Nanobody variants against a Bacillota nucleotidyl transferase domain protein

The target is a polymerase nucleotidyl transferase domain-containing protein from Bacillota, and the sequence used may be a single domain of it. The site spans a helical face, where acidic side chains mix with leucines, together with neighbouring strands and loops.

Target sequence: MPYLNLSEEKALNEFSSKVKGVLGKNLYELKLFGSKSTGGFHTESDIDVLIIVNKRDEQTLDAISDALLDVELEYNSRISPVVLTIVEFLQNQKHQTLFYHEVERNGVTL

The binder is a nanobody (VHH) of 118 residues, with this starting sequence: QLQLVESGGGLVQAGGSLRLSCTASGSISPAGWFRQGPGKEREFVASIYWSSGSTYYADSVKGRFTISRDNAKNTLYLQMNSLKSEDTAVYYCAAVGRYPYGRLQVHWGKGTRVTVSS

Computed backbone of the complex, before any changes:
């Protein structure tokens, strides 16, 4: 269960919906992570979102960036996406990074 | 790391024109303008999207304001014509920055003040 206030939850839901729409089959996984997923946040903490894609080309980054600006314009949220390819995420798994463990233990599928 | 600096604000008589600039320390895509008037909430003014080149405007400024960009100079512009007293506000630019390891983040400038005298 995310530790989001009502406004943050609306912003995240809208961002998630836009990202799913613009990425389609390119989207592999979309997760909330970081302090908003664990409750260990501070005032003004970002809403950290992991976006795992098959291909991270300029068109993909442009589409996600457009969605991010739209949501920020409407909700004044602090959504901070991290966009990784499947290969890059698997490298995090292979190396057992702290990031990988945080996502696996505490990540919330959106 | 992305820094945005607005300029071009000032005092102008109603009916006048003013051009705002927003210079970025890096590429601007996508980007837009907001404003906050005295005692009012921040409101959207205009945006320009990189992938499509599309522009969007708040109803209150359509036909009077034009957003544009100069990618070679990393500069966003807002041409404001037929200014009205209700256009008095601090104007902010915002843009999405791209960072190592796939991180994206929205950045805001500090604002430039526009005062329209009646």
């Amino acid at each position: 269960m995310p530790y989001l206030n009502l406004s943050e939850e609306k912003a995240l839901n809208e961002f998630s919906s836009k990202v799913k729409g613009v990425l389609g089959k390119n989207l592999y996984e979309l997760k909330l992570f970081g302090s908003k997923s664990t409750g260990g946040f501070h005032t003004e903490s970002d809403i950290d979102v992991l976006i795992i894609v098959n291909k991270r080309d300029e068109q993909t980054l442009d589409a996600i960036s457009d969605a991010l600006l739209d949501v920020e314009l409407e909700y004044n949220s602090r959504i901070s996406p991290v966009v990784l390819t499947i290969v890059e995420f698997l490298q995090n798994q292979k190396h057992q990074t702290l990031f990988y463990h945080e996502v696996e233990r505490n990540g919330v599928t959106l | 790391q992305l820094q945005l600096v607005e300029s071009g604000g000032g005092l102008v008589q109603a009916g006048g024109s003013l051009r705002l600039s927003c210079t970025a320390s890096g590429s601007i895509s996508p980007a837009g303008w907001f404003r906050q008037g005295p005692g009012k909430e921040r409101e959207f003014v205009a945006s320009i999207y990189w992938s499509s080149g599309s522009t969007y405007y708040a109803d209150s400024v359509k036909g009077r304001f034009t957003i544009s960009r100069d990618n070679a100079k990393n500069t966003l512009y807002l041409q404001m014509n037929s200014l009205k007293s209700e256009d008095t506000a601090v104007y902010y630019c915002a843009a999405v920055g791209r960072y190592p390891y796939g991180r994206l983040q929205v950045h805001w400038g500090k604002g430039t003040r526009v005062t329209v005298s009646s």

Numbering runs sequentially along each chain and follows no antibody scheme. All structures and binding effects described here come from computation, and none has been measured. Each step makes one or more replacements in the parent, meaning the best binder design so far.

Q: In step 1, binder Ser29 only grazes target Asp62 and Ser65. What is the predicted binding outcome of S29N?

A: No meaningful shift, so the starting design remains the parent. Asn29 forms a hydrogen bond to target Asp62, but such a bond may do little more than replace those both groups made with water.

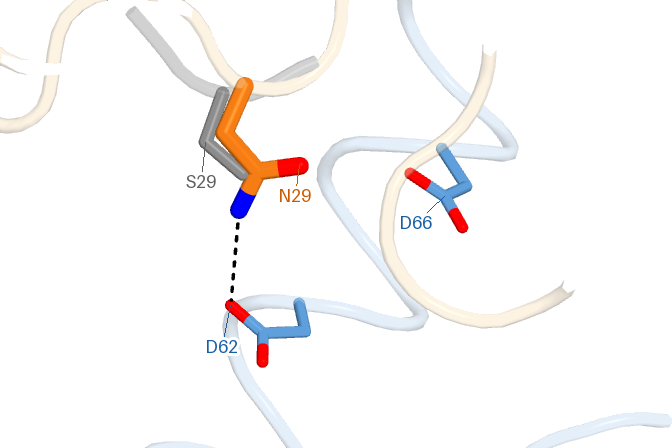
S29N near target Asp62 and Asp66, with the old side chain in gray, the new one in orange and target residues in blue. Each close-up shows one of several predicted models, with close polar atoms joined by dashes; the description keeps to bonds found in a majority of the models.

Q: In step 2, binder Leu104 rests against target Ile64, Pro81 and Val83, and its backbone hydrogen-bonds to that of Pro81. Does the L104G variant lose predicted affinity?

A: Yes, a great deal, and it is dropped. The complex can no longer be modelled reliably, so there are no new contacts to read. Glycine has no side chain to cover this nonpolar patch, and its flexibility probably loosens the backbone pairing too.

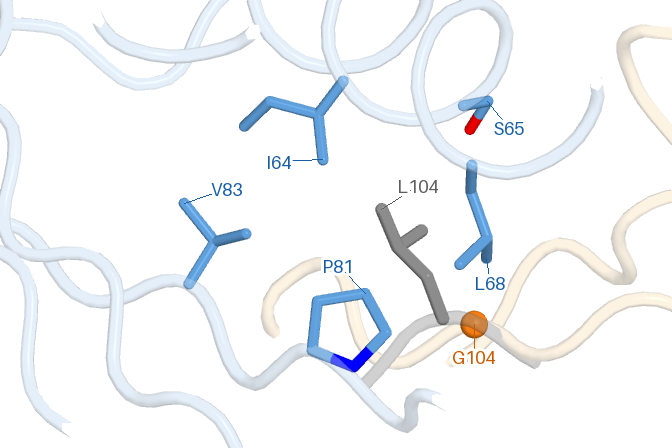
L104G with target Ile64, Ser65, Leu68, Pro81 and Val83.

Q: Step 3 changes the same leucine along with binder Gln105, which lightly brushes target Asp46 and Leu68. Suppose L104V and Q105L were present. Would the model make this a poorer binder?

A: Yes, a poorer one, and the parent stays. Val104 keeps the backbone bond to target Pro81 but loses the leucine's packing. Leu105 meets target Ser80, and binder Arg98 gains a hydrogen bond to target Ser65. Valine is probably too short for the patch, though the two effects cannot be separated.

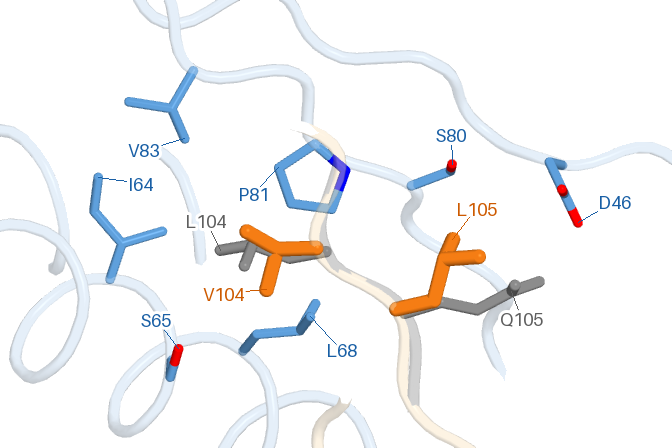
L104V and Q105L with target Asp46, Ile64, Leu68, Ser80, Pro81 and Val83.

Q: In step 4, binder Arg98 forms salt bridges with target Glu58 and Asp62 and leans on Leu61, while binder Leu104 covers its nonpolar patch. What is the predicted effect of R98Y with L104N on binding?

A: Strongly negative, and neither is kept. No dependable arrangement of the complex emerges. The pair removes a positive charge beside acidic residues and puts a polar amide on a nonpolar surface, and either could contribute.

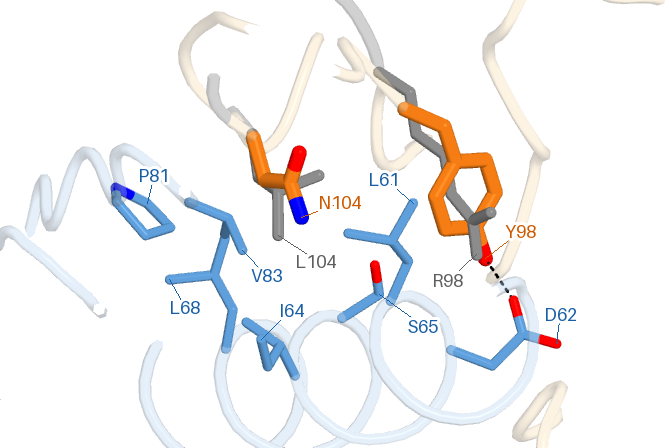
R98Y and L104N with target Leu61, Asp62, Ile64, Pro81 and Val83.

Q: In step 5, binder Val96 sits against Ser65 on the target helix. Following V96L, how does predicted binding compare with the parent's?

A: It is far worse, so valine stays. The binder's placement becomes uncertain, leaving no contacts to explain the loss. One possibility is that the space against the helix is too tight for a longer side chain.

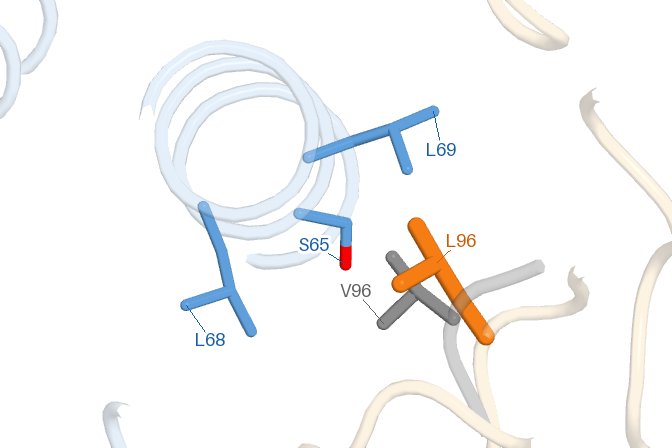
V96L with target Ser65, Leu68 and Leu69.

Q: In step 6, binder Tyr49 lies against target Asp66 and Asp70 and hydrogen-bonds to the latter. What is the computed binding outcome of Y49A?

A: No meaningful shift, and the parent is unchanged. Ala49 retains only a faint contact with target Asp66. The ring and its hydrogen bond apparently add little, perhaps because covering charged groups costs about as much as it returns.

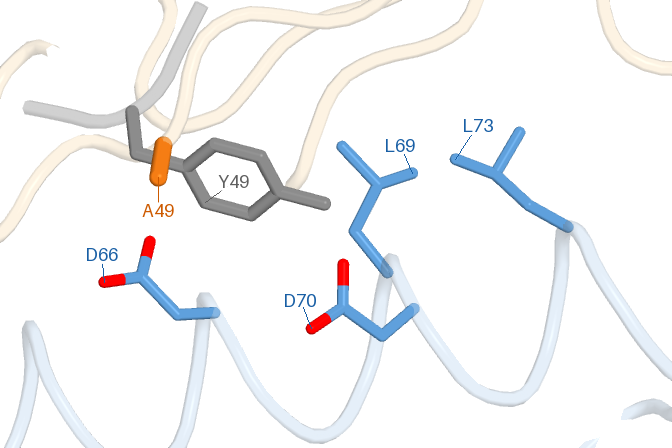
Y49A with target Asp66, Leu69, Asp70 and Leu73.

Q: Step 7 changes that tyrosine together with binder Arg98, the salt-bridge partner of target Glu58 and Asp62. Does the variant with Y49F and R98S lose predicted affinity?

A: Yes, it does, and it is set aside. Phe49 contacts target Asp62 and Asp66, while Ser98 finds no lasting partner. Binder Pro30 also loses target Asp66, and binder Leu104 loses target Ile64. Since position 49 tolerates alanine, the missing arginine is the likelier cause, although R98S is not tested alone.

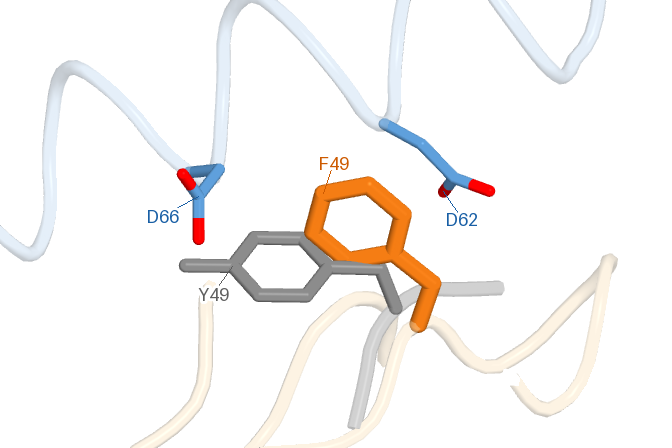
Y49F near target Asp62 and Asp66, with the old binder overlaid on the new pose.

Q: In step 8, binder Gly102 pairs with target Val83 through a hydrogen bond between their backbones. What is the predicted effect of G102I on binding?

A: Strongly negative, so it is not carried forward. The backbone bond survives, and binder Arg103 even gains a bond to the backbone of target Ser80, so the contacts do not explain the result. Isoleucine branches right beside the backbone and may fit poorly at this point in the loop.

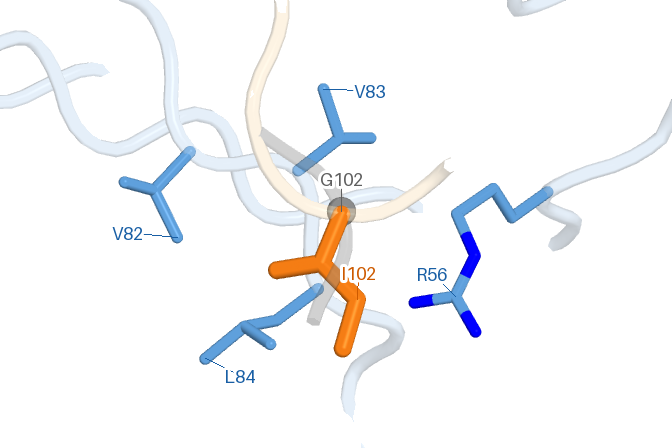
G102I with target Arg56, Val82, Val83 and Leu84.

Q: In step 9, binder Val106 touches target Leu68 and Glu72. Suppose V106H were present. Would this be expected to become a poorer binder?

A: No, about as good as before, and the parent stays. His106 keeps the contact with target Glu72 but not Leu68, and binder Arg98 settles against target Asp62. The histidine ring may supply enough packing to stand in for valine.

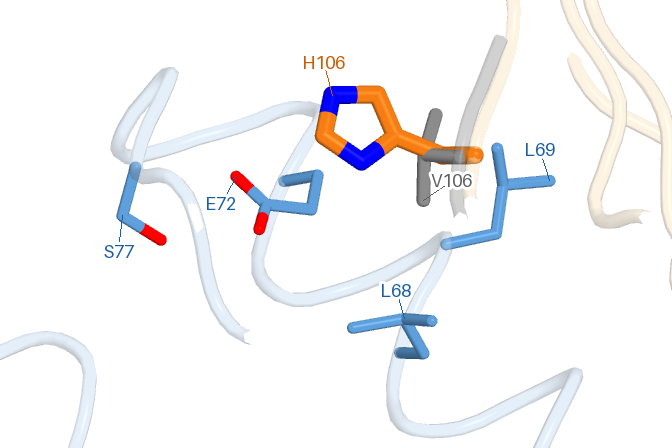
V106H with target Leu68, Leu69, Glu72 and Ser77.

Q: In step 10, binder Ala31 only just reaches target Leu69. Following A31F, how does the binder compare with the parent?

A: It is predicted to bind worse, and alanine stays. Phe31 does press against target Leu69, and new hydrogen bonds form to target Ser80. However, binder Pro30 loses target Ser65 and Asp66, and binder Val106 loses target Glu72. The large ring seems to win its contact by displacing others along the helix.

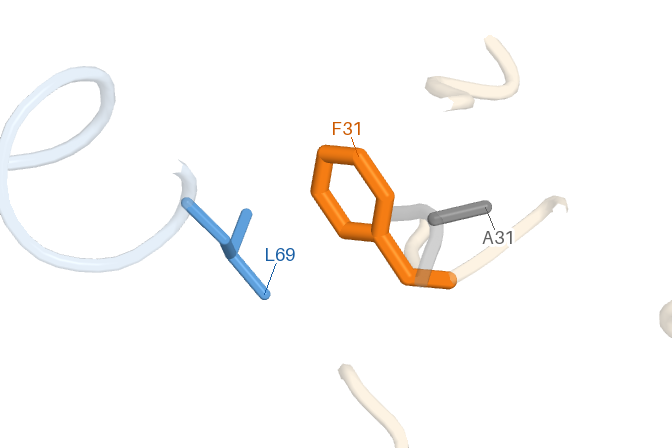
A31F beside target Leu69.

Q: In step 11, binder Pro30 rests on target Ser65, Asp66 and Leu69, and binder Gly102 has only its backbone bond to target Val83. What is the predicted binding outcome of P30K with G102Y?

A: An improvement, and this variant becomes the parent. Lys30 forms a salt bridge with target Asp66 and still touches Leu69. Tyr102 keeps the backbone bond and lays its ring against target Arg56, Leu61 and Val83. Binder Arg103 and Leu104 gain bonds to target Ser80, and Leu104 reaches target Leu61, while binder Arg98 gives up Leu61 and its bridge to target Asp62. Both charge pairing and aromatic packing plausibly help, so neither replacement gets sole credit.

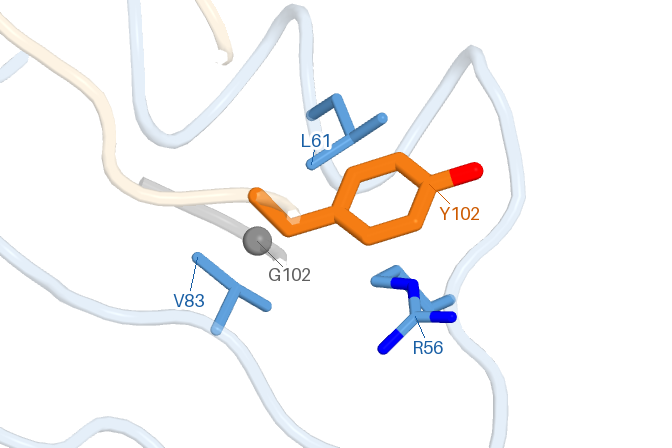
G102Y with target Arg56, Leu61 and Val83.

Q: In step 12, binder Ser29 still makes only glancing contact with target Asp62 and Ser65. Does the S29L variant lose predicted affinity?

A: No, it gains, and Leu29 joins the parent. The leucine reaches target Leu61, and binder Phe34 picks up target Leu69. Covering nonpolar surface seems to be worth more here than the hydrogen bond that asparagine offers in step 1.

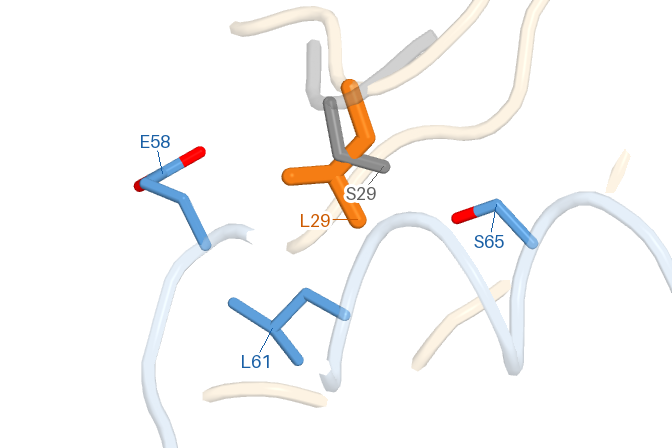
S29L with target Glu58, Leu61 and Ser65.

Q: In step 13, binder Val106 now lies against target Leu68, Leu69 and Glu72. Suppose V106N were present. Would the prediction be a poorer binder?

A: Yes, a much poorer one, and valine stays. Asn106 touches target Leu69 and hydrogen-bonds to Glu72 but loses Leu68. Binder Phe34 also leaves target Leu69, and binder Arg103 loses its bond to the backbone of target Ser80. Burying a small amide beside leucines is probably costly. Histidine, tolerated in an earlier parent, also loses Leu68, so that contact alone is unlikely to be the explanation.

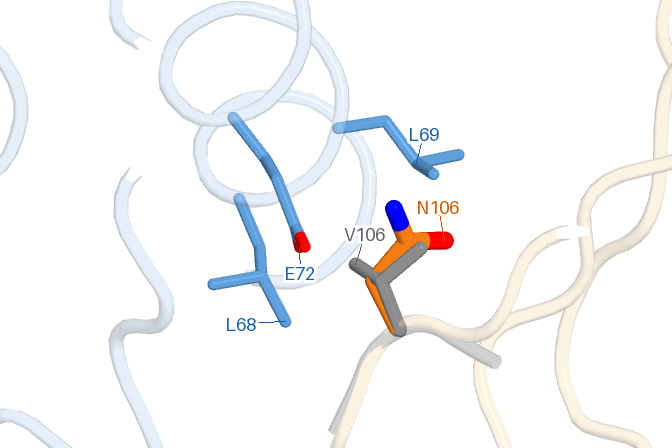
V106N with target Leu68, Leu69 and Glu72.

Q: In step 14, binder Tyr102 covers target Arg56, Leu61 and Val83, and binder Leu104 nestles among target Leu61, Ile64, Pro81 and Val83. What is the modelled effect of Y102I with L104W on binding?

A: Strongly negative, and both are dropped. The model cannot place the binder with any certainty. Isoleucine at 102 already fares badly in step 8, and tryptophan may be too large for 104, but its share of the loss is unknown.

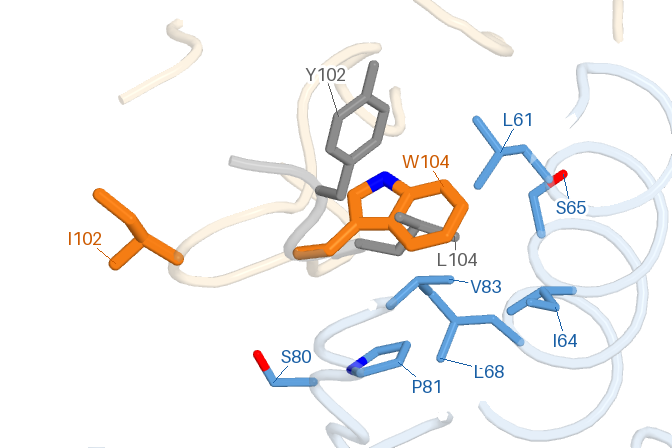
Y102I and L104W with target Leu61, Ile64, Ser80, Pro81 and Val83.

Q: In step 15, binder Tyr101 touches target Leu84 and hydrogen-bonds to Glu88, and binder Leu104 sits as before. Following Y101F and L104I, how does the binder compare with the parent?

A: It is predicted to bind comparably, so the parent stays. Phe101 only skims target Val82 and Leu84. Ile104 keeps the backbone bond and contacts target Ile64, Leu68 and Pro81, while binder Tyr102 loses its packing with target Leu61 and Val83. The bond to Glu88 appears dispensable, and a nonpolar residue of leucine's size seems to serve at 104.

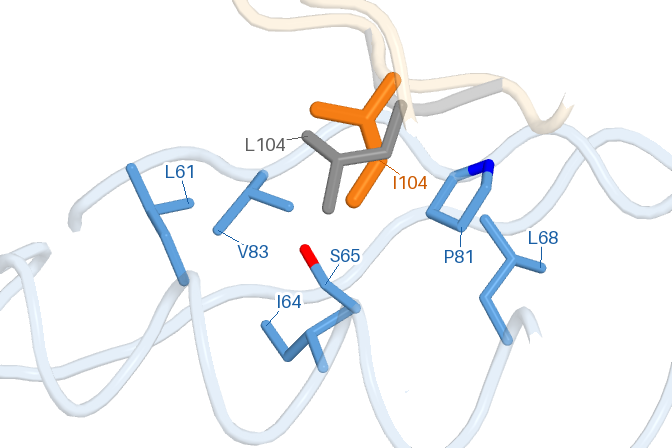
L104I with target Leu61, Ile64, Leu68, Pro81 and Val83.

Q: In step 16, binder Tyr101 contacts target Leu84 and Glu88, and binder Tyr102 contacts target Arg56, Leu61 and Val83. What is the predicted binding outcome of Y101W with Y102W?

A: An improvement, and both enter the parent. Trp102 keeps the tyrosine's partners and backbone bond, whereas Trp101 merely brushes target Val82, Val83 and Leu84. Binder Trp108 trades its hydrogen bond to target Glu72 for contact with Leu73, and binder Leu29 slips off target Leu61. The broader ring at 102 may cover its patch more fully, though this step alone cannot assign the gain.

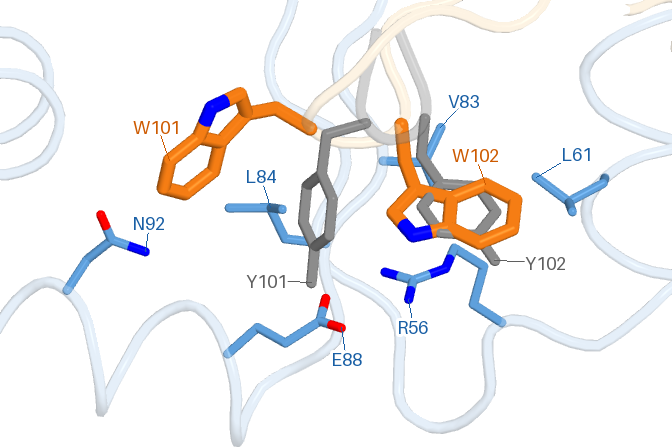
Y101W and Y102W with target Arg56, Leu61, Val83, Leu84, Glu88 and Asn92.

Q: In step 17, binder Trp102 lies across target Arg56, Leu61 and Val83. Does the W102Y variant lose predicted affinity?

A: Yes, it does, so tryptophan stays. Tyr102 has the same partners, and several contacts shift elsewhere, including a salt bridge gained between binder Arg98 and target Glu58. Because only position 102 changes, this step isolates a preference for tryptophan over tyrosine, probably owing to its larger surface.

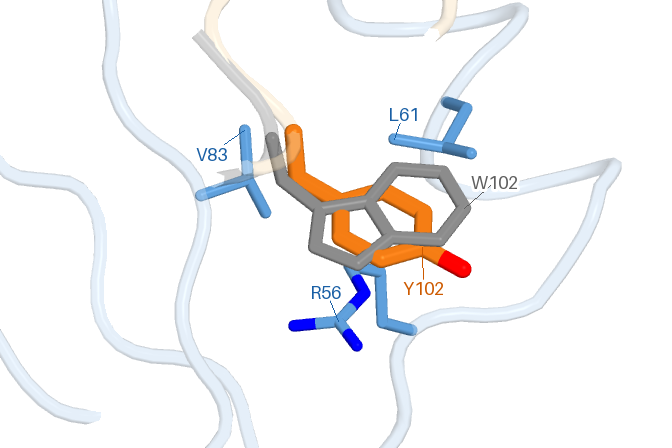
W102Y with target Arg56, Leu61 and Val83.

Q: In step 18, binder Lys30 bridges to target Asp66 and touches Ser65 and Leu69, while binder Tyr49 now meets target Asp62 and hydrogen-bonds to Asp66. Suppose K30R and Y49A were present. Would a poorer binder be expected?

A: No, one about as good as before, and the parent is retained. Arg30 moves the salt bridge to target Asp62 while touching Asp66 and Leu69. Ala49 hardly reaches target Asp62, and binder Trp108 loses target Leu73. The acidic helix seems to accept either positive residue, and Tyr49 again looks optional.

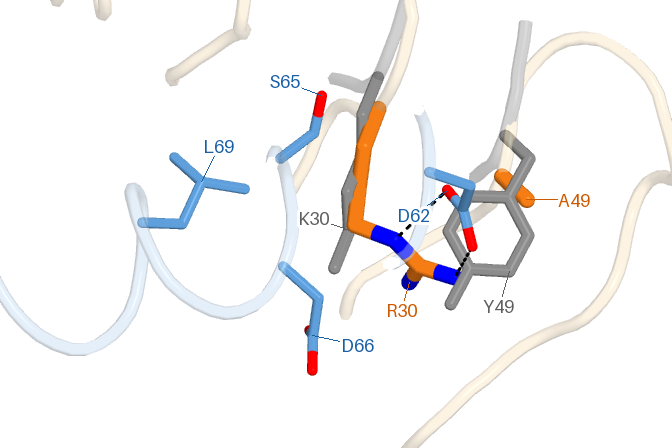
K30R and Y49A with target Asp62, Ser65, Asp66 and Leu69.

Q: In step 19, binder Ser52 grazes target Glu58, and binder Trp101 is in light contact with target Val82, Val83 and Leu84. What is the predicted effect of S52K with W101V on binding?

A: Strongly negative, and neither is kept. Lys52 has no consistent target partner, and Val101 only skims target Val82. Binder Tyr49 loses target Asp66, and binder Trp108 swaps target Leu73 for a bond to Glu72. These changes do not readily explain so large a loss. An aromatic residue at 101 may support the loop's shape, but the lysine could also be responsible.

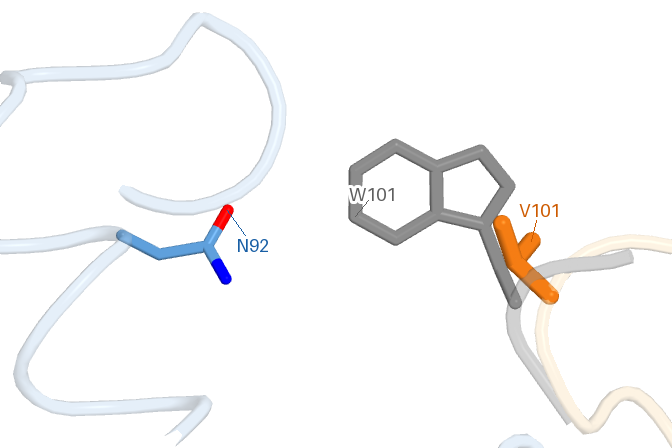
W101V near target Asn92.

The best design overall is the one from step 16. It carries S29L, P30K, Y101W and G102W relative to the start, is predicted to bind far better, and has a confidently modelled interface.

Final sequence: QLQLVESGGGLVQAGGSLRLSCTASGSILKAGWFRQGPGKEREFVASIYWSSGSTYYADSVKGRFTISRDNAKNTLYLQMNSLKSEDTAVYYCAAVGRYPWWRLQVHWGKGTRVTVSS

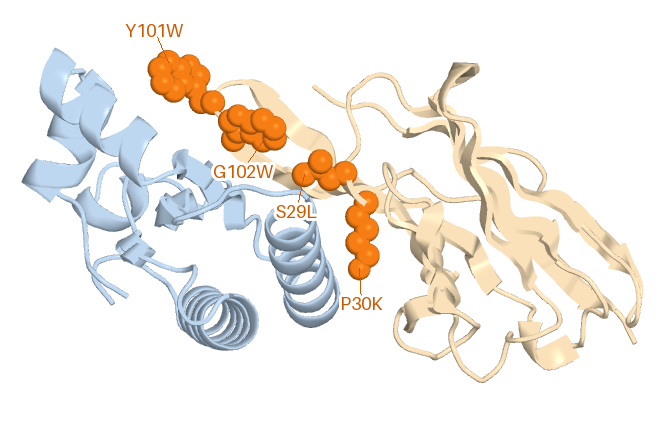
The whole final complex, with the target in pale blue, the binder in pale orange and side chains that differ from the start as orange spheres.

The predictions favor a binder whose long loop pairs its backbone with the target strand at Pro81 and Val83 and covers the nonpolar surface alongside. Binder position 102 does best with a broad aromatic ring, tryptophan ahead of tyrosine, against target Arg56, Leu61 and Val83. Binder position 104 suits leucine, with isoleucine apparently acceptable. Between them, binder Arg103 bonds to target Asp48 and Ser80 in the final model, although no step tests it.

Along the target helix, the predictions favor valine at binder positions 96 and 106, with histidine tolerated at 106, and leucine at 29. A positive residue at binder position 30, facing target Asp62 and Asp66, and an aromatic one at 101 belong to the best designs, but the evidence for both comes from paired replacements. Binder Tyr49 can be spared.

The replacements to avoid in the binder are added bulk at 31 or 96, isoleucine at 102, a short side chain at 104 and asparagine at 106. Losing Arg98, putting asparagine or tryptophan at 104, and combining Lys52 with Val101 also look unfavorable, though each is seen only within a pair. Overall, the predictions reward side chains that fit the target's nonpolar surface more reliably than they reward an extra hydrogen bond.